# Side-chain swaps in a minibinder against a DUF2487 family protein

The target is a DUF2487 family protein from Laceyella, or possibly one domain of it: MILKGIDREQWGSVAAYVDTLLLPISPVRLTGKMLQVDESLFIDELANDLEEKLRGRLLLLPAISYIGQNPEVFKPYINEIIKEMANSGFTYLILLADRAHAAILEDLQEAFAEKTGLVIITHTVEQGEQEGREANLEQAKDQLYQKVLEAWQNHA

The starting minibinder is: MKKKLKYKLVRERIGKLTVYKVYIYDDEGNLEPVQSYFPKNPDAEEPVKKMAEAEVERLNKRLQ

This is the structural model for those sequences.
């Protein structure tokens, strides 16, 4: 399910069966009007693929287009999102981001481990060199899919 | 002669999970998964199956 495309009446009929949130973190850089968006597009392709494969149980949220790279801003912001989602009635939150945020997301996952009813799933990706992009994307799709299935099995 | 494609729903297990997988297949017997519907618990199995059946019907209607 994609949040921005969902009919309110349709949601009422399926909400009981959707327990997993996908939050893409797709940073965009516009230095000197140069569009540095390649990692953002990679993350978006990955998020859309996962939503399609898991359509009946997963809700895709609008991506966070955080341009700043300051961890003192990013970490508290994501921390507040996790706290909000812990009260949403959903069971799983997938945080999908670029490799640069891996350490922060691991810290957040550990900080919320067993402290809320929300299971945090973190996945970080890197597009790599252009020659390997498509292979890296296919590997990331499979790794993310398996990570979600593992989480679902462990908390069933 | 054009390949005739159809979608079908198959109930499977992946580890501890029950899944209703949507496959596309041709008249040569080739089969590929395209979507998976995972009920979160046993009580959700029948409603989720019906959700997946509705999707299969929608997809097959678009092939016509």
């Amino acid at each position: 399910m994609i949040l921005k495309g969902i009919d309110r009446e349709q949601w009422g009929s399926v909400a009981a069966y959707v327990d997993t949130l996908l939050l893409p973190i797709s940073p965009v850089r516009l230095t000197g009007k140069m569009l540095q968006v390649d990692e953002s597009l990679f993350i978006d392709e990955l998020a859309n693929d996962l939503e399609e494969k898991l359509r009946g149980r997963l809700l895709l949220l609008p991506a966070i287009s955080y341009i700043g790279q300051n961890p003192e801003v990013f970490k508290p912001y994501i921390n507040e999102i996790i706290k909000e989602m812990a009260n949403s009635g959903f069971t799983y939150l997938i945080l999908l981001a670029d490799r640069a945020h891996a350490a922060i997301l691991e810290d957040l996952q550990e900080a919320f481990a067993e402290k809320t009813g929300l299971v945090i799933i973190t996945h970080t990706v890197e597009q790599g060199e252009q020659e390997g992009r498509e292979a890296n994307l296919e590997q990331a799709k499979d790794q993310l899919y398996q990570k979600v299935l593992e989480a679902w099995q462990n908390h069933a | 002669m054009k390949k005739k494609l159809k979608y079908k729903l198959v109930r499977e297990r992946i580890g501890k999970l029950t899944v209703y997988k949507v496959y596309i297949y041709d008249d040569e017997g080739n089969l590929e998964p395209v979507q998976s519907y995972f009920p979160k618990n046993p009580d959700a199995e029948e409603p989720v199956k019906k959700m997946a059946e509705a999707e299969v019907e929608r997809l097959n209607k678009r092939l016509q």

All structures and binding outcomes here are computed predictions rather than measurements.

What is the binding outcome of Ile14→Val in the binder's first strand? No meaningful shift is predicted. Ile14 rests against target Leu149, while the shorter valine makes no lasting contact. Binder Lys16 and Leu17 also lose contacts nearby, but binder Gln35 and Ser36 gain hydrogen bonds to target Arg55 and Glu52, which may compensate. The starting design remains the baseline.

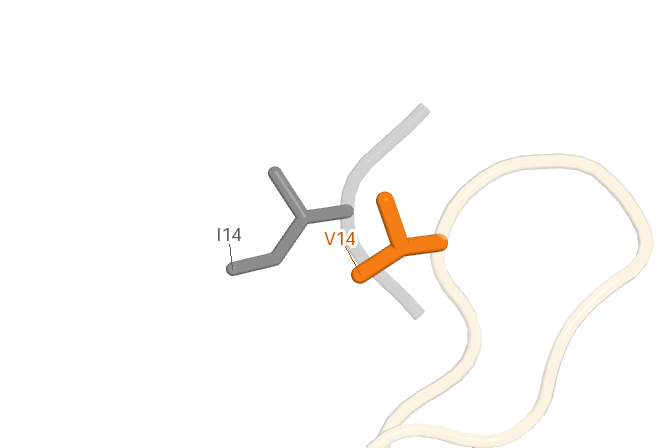
Ile14→Val, with the old binder laid onto the new pose, the old side chain gray and the new one orange; target residues, blue in close-ups, are too distant to appear. Each close-up shows one of several predicted models, with close polar atoms joined by dashes; only those that persist from model to model count as bonds in the text.

Would the Pro39→Lys design bind more weakly than the baseline, or more strongly? Far more weakly, by prediction. This loop proline only grazes target Arg57, and with lysine the binder has no reliable placement. A positive charge beside arginine may be unfavorable, though so slight a contact leaves the cause uncertain. Proline stays.

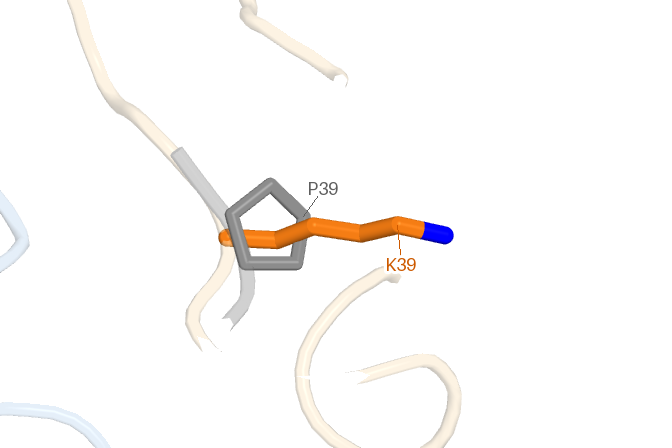
Pro39→Lys, with no target residue near enough to draw.

How does Ser36→Lys/Tyr37→Leu/Val48→Lys change affinity? It lowers predicted affinity sharply. In the baseline's third strand, Ser36 forms a backbone hydrogen bond with target Lys53 and Tyr37 lies against target Gly56, while Val48 in the helix touches target Tyr17. The new design cannot be placed with confidence and is dropped. Long, charged lysines may fit these close contacts poorly, but no single swap can be blamed.

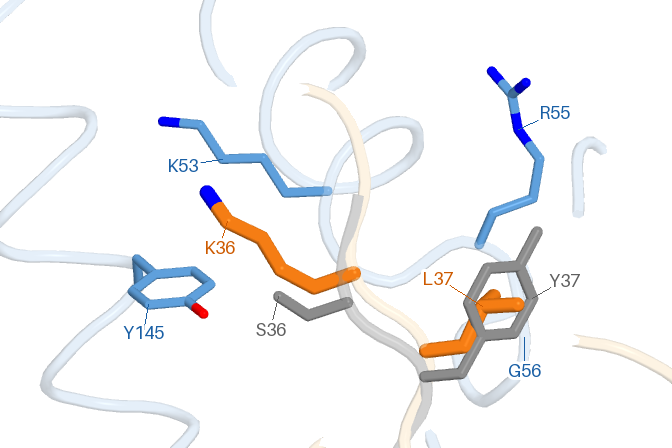
Ser36→Lys and Tyr37→Leu laid onto the earlier pose, with target Lys53, Arg55, Gly56 and Tyr145.

Does Ser36→Gly tend to improve or spoil binding? It is predicted to improve it, and this design becomes the baseline. The strand's backbone hydrogen bond to target Lys53 gives way to bonds with Glu52 and Arg55. Binder Gln35 and Tyr37 also engage target Arg55, while binder Lys16 and Leu17 lose contacts. Having no side chain may let the strand settle more closely against the target, although similar contact changes accompany Ile14→Val without benefit.

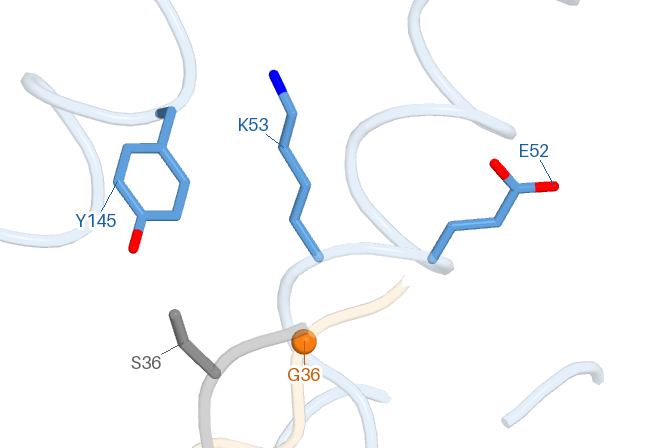
Ser36→Gly, with target Glu52, Lys53 and Tyr145.

Would replacing the baseline with Gln35→Asp/Pro39→Leu/Lys40→Met improve the binder? No, the prediction is a lateral change, and the baseline stands. On the third strand, Asp35 trades a hydrogen bond for a salt bridge with target Arg55, but sits near the like charge of target Glu52. In the loop, Met40 keeps lysine's contacts with target Tyr17, Asp19 and Arg57 but loses its hydrogen bond to the Ala16 backbone. Binder Ile14, Lys16 and Leu17 regain contacts, so gains and losses may cancel. Leu39 still only brushes target Arg57, suggesting that proline itself is not essential, at least in this combination.

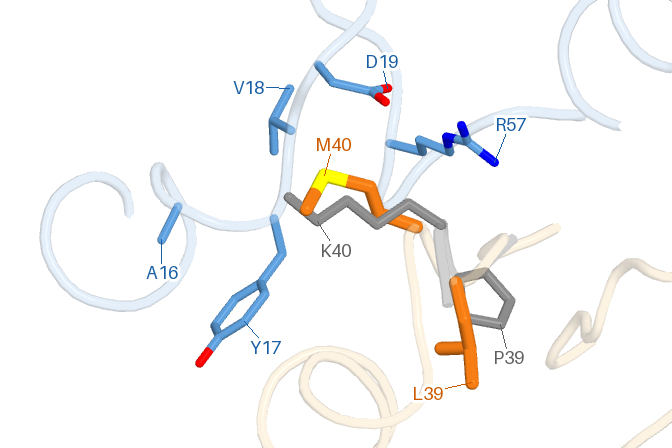
Lys40→Met and Pro39→Leu, with target Ala16, Tyr17, Val18, Asp19 and Arg57.

Is Gly36→Ala/Phe38→Leu/Lys40→Asp bad news for binding? Yes, predicted binding suffers greatly, and the swaps are discarded. No dependable bound structure emerges. In the baseline, loop residue Phe38 nestles against target Leu54, Leu149 and Trp152, a hydrophobic patch that leucine may fill less well. Asp40 would bring a negative charge near target Asp19, and Ala36 adds a methyl group where the backbones pair. Any of these could contribute.

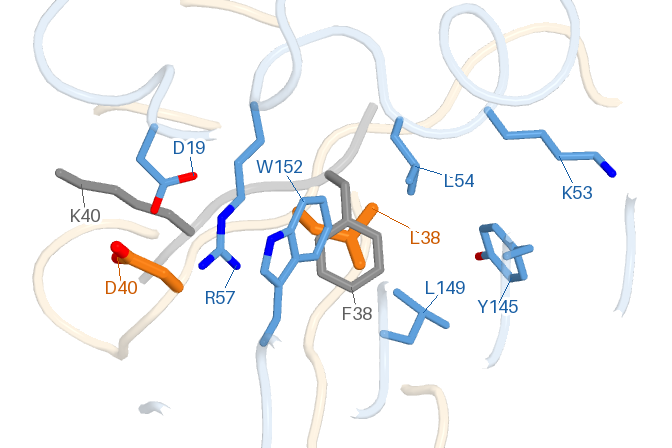
Phe38→Leu and Lys40→Asp, with target Asp19, Lys53, Leu54, Arg57, Tyr145, Leu149 and Trp152.

What does Gln35→Glu do to binding? The computed outcome is about the same, so glutamine stays. This third-strand position still leans on target Arg55, with a salt bridge replacing the hydrogen bond. Charge pairs at a protein surface often gain little because water competes for both partners, which may apply here.

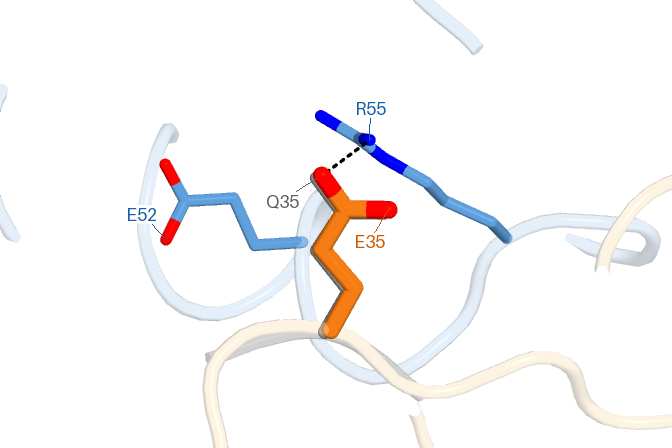
Gln35→Glu, with target Glu52 and Arg55.

Would Ala44→Leu bind more weakly than the baseline, or more strongly? More strongly, the prediction says, and the swap is carried forward. Both side chains reach from the binder's helix to target Tyr17, but leucine probably covers more of the aromatic ring. Binder Ile14 and Leu17 return to target Leu149, and binder Lys16 regains its backbone hydrogen bond to Gln153. Meanwhile, binder Gln35, Gly36 and Phe38 lose hydrogen bonds to target Glu52 or Arg55, so better nonpolar packing may outweigh those bonds.

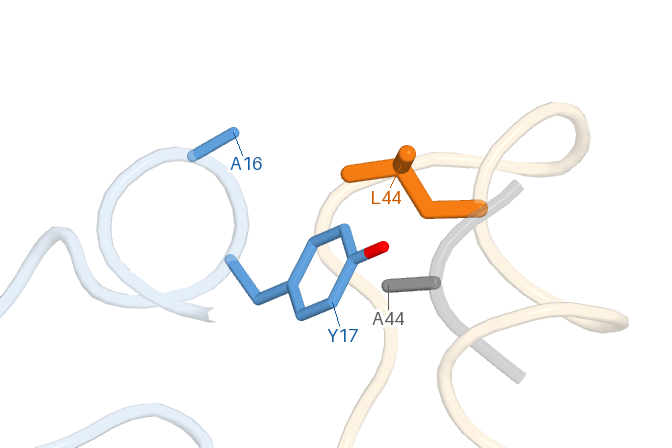
Ala44→Leu, with target Ala16 and Tyr17.

How does Lys4→Gly/Lys21→Met/Tyr37→Trp change affinity? It is expected to raise it, and all three swaps join the baseline. Loop position 4 has no lasting target contact, and position 21 in the second strand only skims target Tyr145 before and after. Trp37 stays on target Gly56 but gives up tyrosine's contact with Arg55. Glycine leaves the backbone exposed, which could suit a broad, flat ring. However, binder Gln35, Gly36 and Val48 also lose contacts, so the contacts do not readily explain the gain, and no swap earns sole credit.

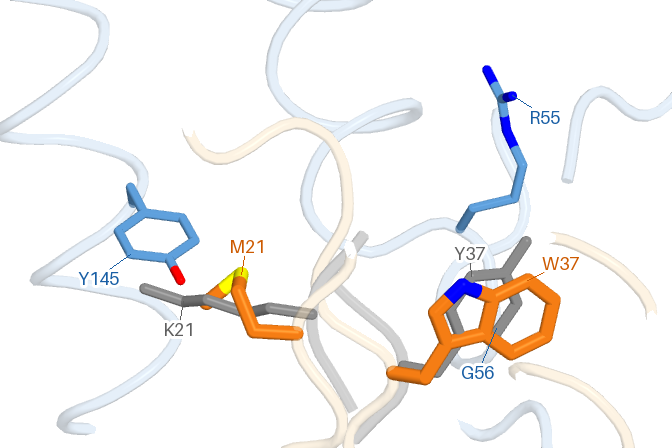
Tyr37→Trp and Lys21→Met, with target Arg55, Gly56 and Tyr145.

Does Val10→Lys/Lys61→Arg/Arg62→Leu tend to improve or spoil binding? In the prediction it seems to do neither, leaving the baseline unchanged. Position 10 in the first strand and positions 61 and 62 in the helix make no sustained target contact with either set of side chains.

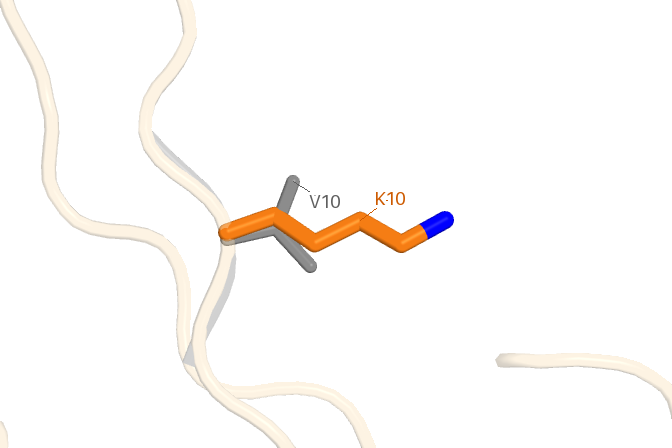
Val10→Lys, with no target residue within drawing range.

Would moving to Gly36→Lys/Phe38→Leu/Glu55→Arg improve the binder? No, it is a large predicted setback and is not kept. In the baseline, Gly36 pairs with the backbone of target Lys53, Phe38 occupies the hydrophobic patch, and the helix's Glu55 forms a salt bridge with target Arg55. The new design finds no convincing placement, and its arginine would turn that attraction into repulsion. Both designs containing Phe38→Leu fare badly, but both also replace Gly36, so the effects cannot be separated.

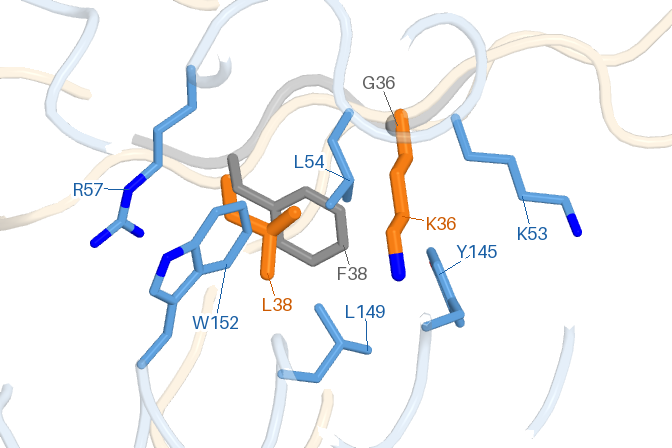
Phe38→Leu and Gly36→Lys laid onto the earlier pose, with target Lys53, Leu54, Arg57, Tyr145, Leu149 and Trp152.

What is the binding outcome of Arg13→Lys? No real shift is computed, and arginine stays. The swap preserves a positive charge on the first strand, where neither side chain holds a contact with the target.

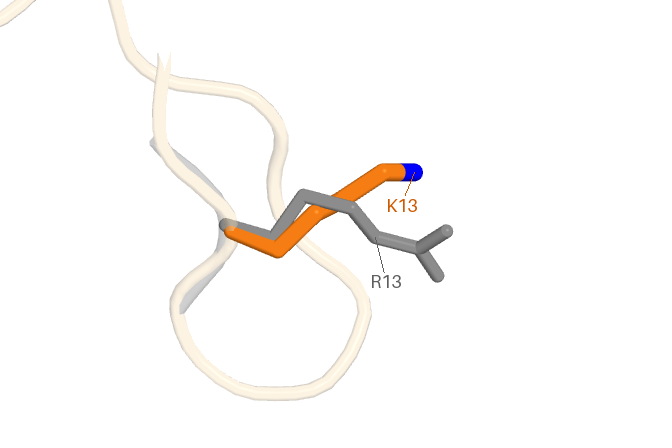
Arg13→Lys, with no target residue close enough to show.

Would Lys6→Thr weaken or strengthen binding? Probably neither, as the predictions are roughly equal. Threonine generally suits strands, but this first-strand position does not engage the target in either form. The baseline keeps lysine.

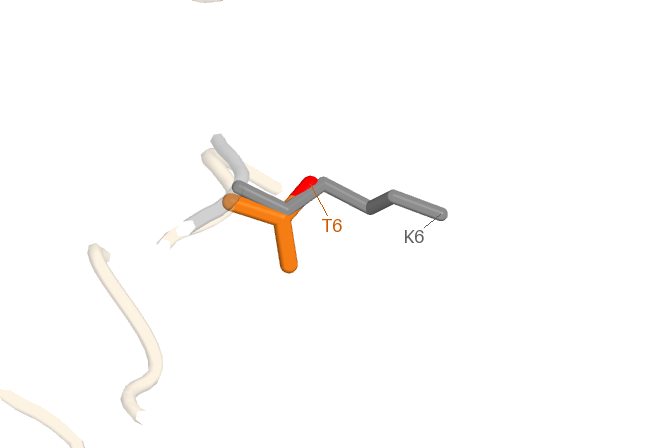
Lys6→Thr, with the target too distant to draw.

How does Leu9→Ala affect affinity? It probably leaves modelled affinity unchanged, and the swap is not adopted. Neither residue at this first-strand site has a steady partner on the target. Binder Lys40 loses its contact with target Tyr17, apparently at little cost.

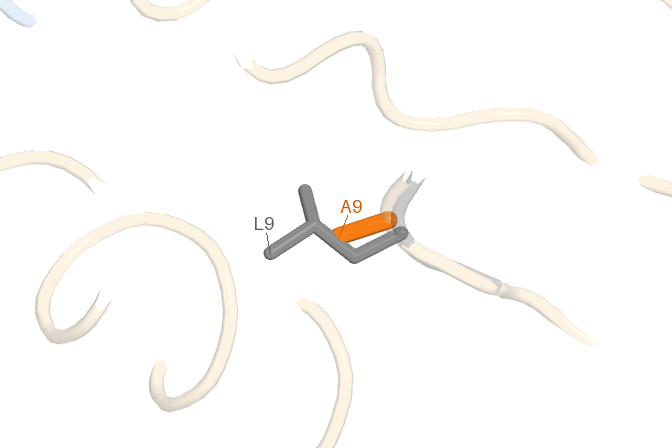
Leu9→Ala, with no target residue near enough to appear.

Does Leu17→His tend to help or spoil binding? It is predicted to spoil it badly, so leucine stays. From the second strand, Leu17 lies against target Leu149, Trp152 and Gln153. Histidine touches the same residues and even adds a hydrogen bond to the Leu149 backbone. However, binder Ile14 leaves target Leu149, binder Gln35 leaves target Glu52, and binder Lys16 now touches Gln153 without its hydrogen bond. Burying a polar ring against this largely hydrophobic surface plausibly costs more than the new bond repays.

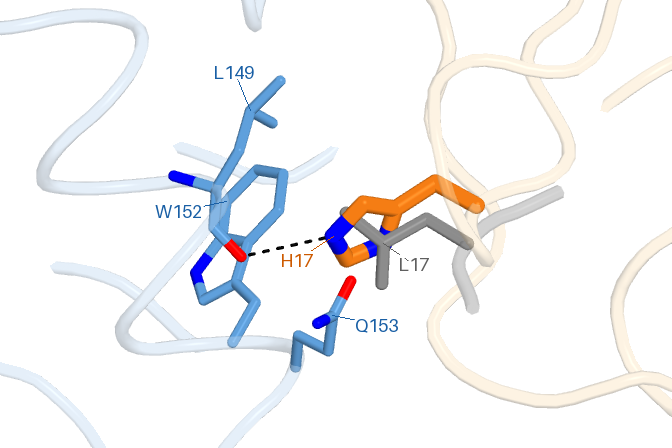
Leu17→His, with target Leu149, Trp152 and Gln153.

Would taking Lys3→Ser over the baseline improve the binder? No, it is predicted to be a sideways step and is left out. This loop position near the binder's N-terminus has no persistent target contact as lysine or as serine.

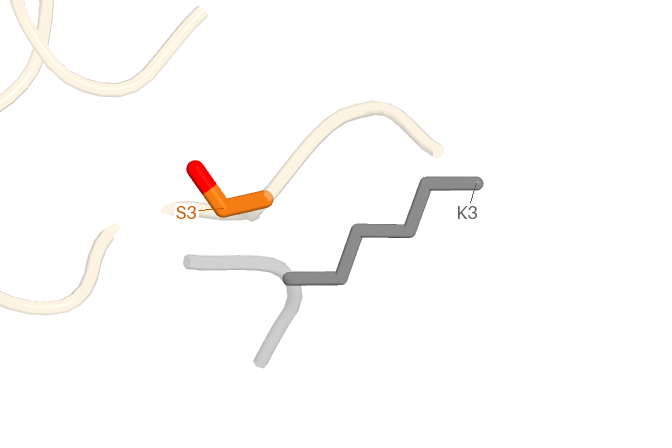
Lys3→Ser, with no target residue close enough to draw.

The best design carries Lys4→Gly/Lys21→Met/Ser36→Gly/Tyr37→Trp/Ala44→Leu. Its interface is confidently modelled, and it is predicted to bind far better than the start. Its sequence is: MKKGLKYKLVRERIGKLTVYMVYIYDDEGNLEPVQGWFPKNPDLEEPVKKMAEAEVERLNKRLQ

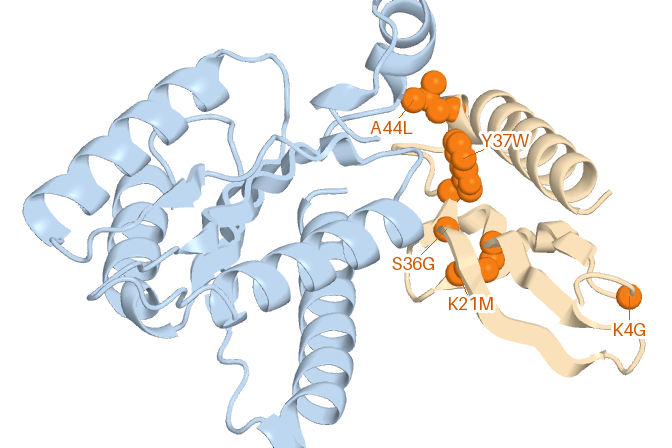
The whole final complex, with the target pale blue, the binder pale orange and the side chains that differ from the start as orange spheres.

The predictions favor a binder that covers two nonpolar areas of this target. Binder Ile14, Leu17 and Phe38 share the patch formed by target Leu54, Leu149 and Trp152. Leucine is strongly preferred to histidine at position 17, while the case for Phe38 rests on combined swaps. Binder Leu44, Pro47 and Met51 cover target Tyr17, with leucine preferred to alanine at position 44.

Between these areas, the predictions favor glycine at binder position 36, whose backbone pairs with target Lys53, and they accommodate a large aromatic at position 37 over target Gly56. The best design also keeps binder Lys40 near target Ala16 and Asp19, and binder Glu55 paired with target Arg55.

They disfavor a polar ring at binder position 17 and lysine at 39. Less certainly, because the swaps come in groups, they argue against alanine or lysine at 36, leucine at 37 or 38, aspartate at 40, lysine at 48 and arginine at 55. An added salt bridge from position 35 brings no predicted gain, nor do designs that change only residues away from the interface.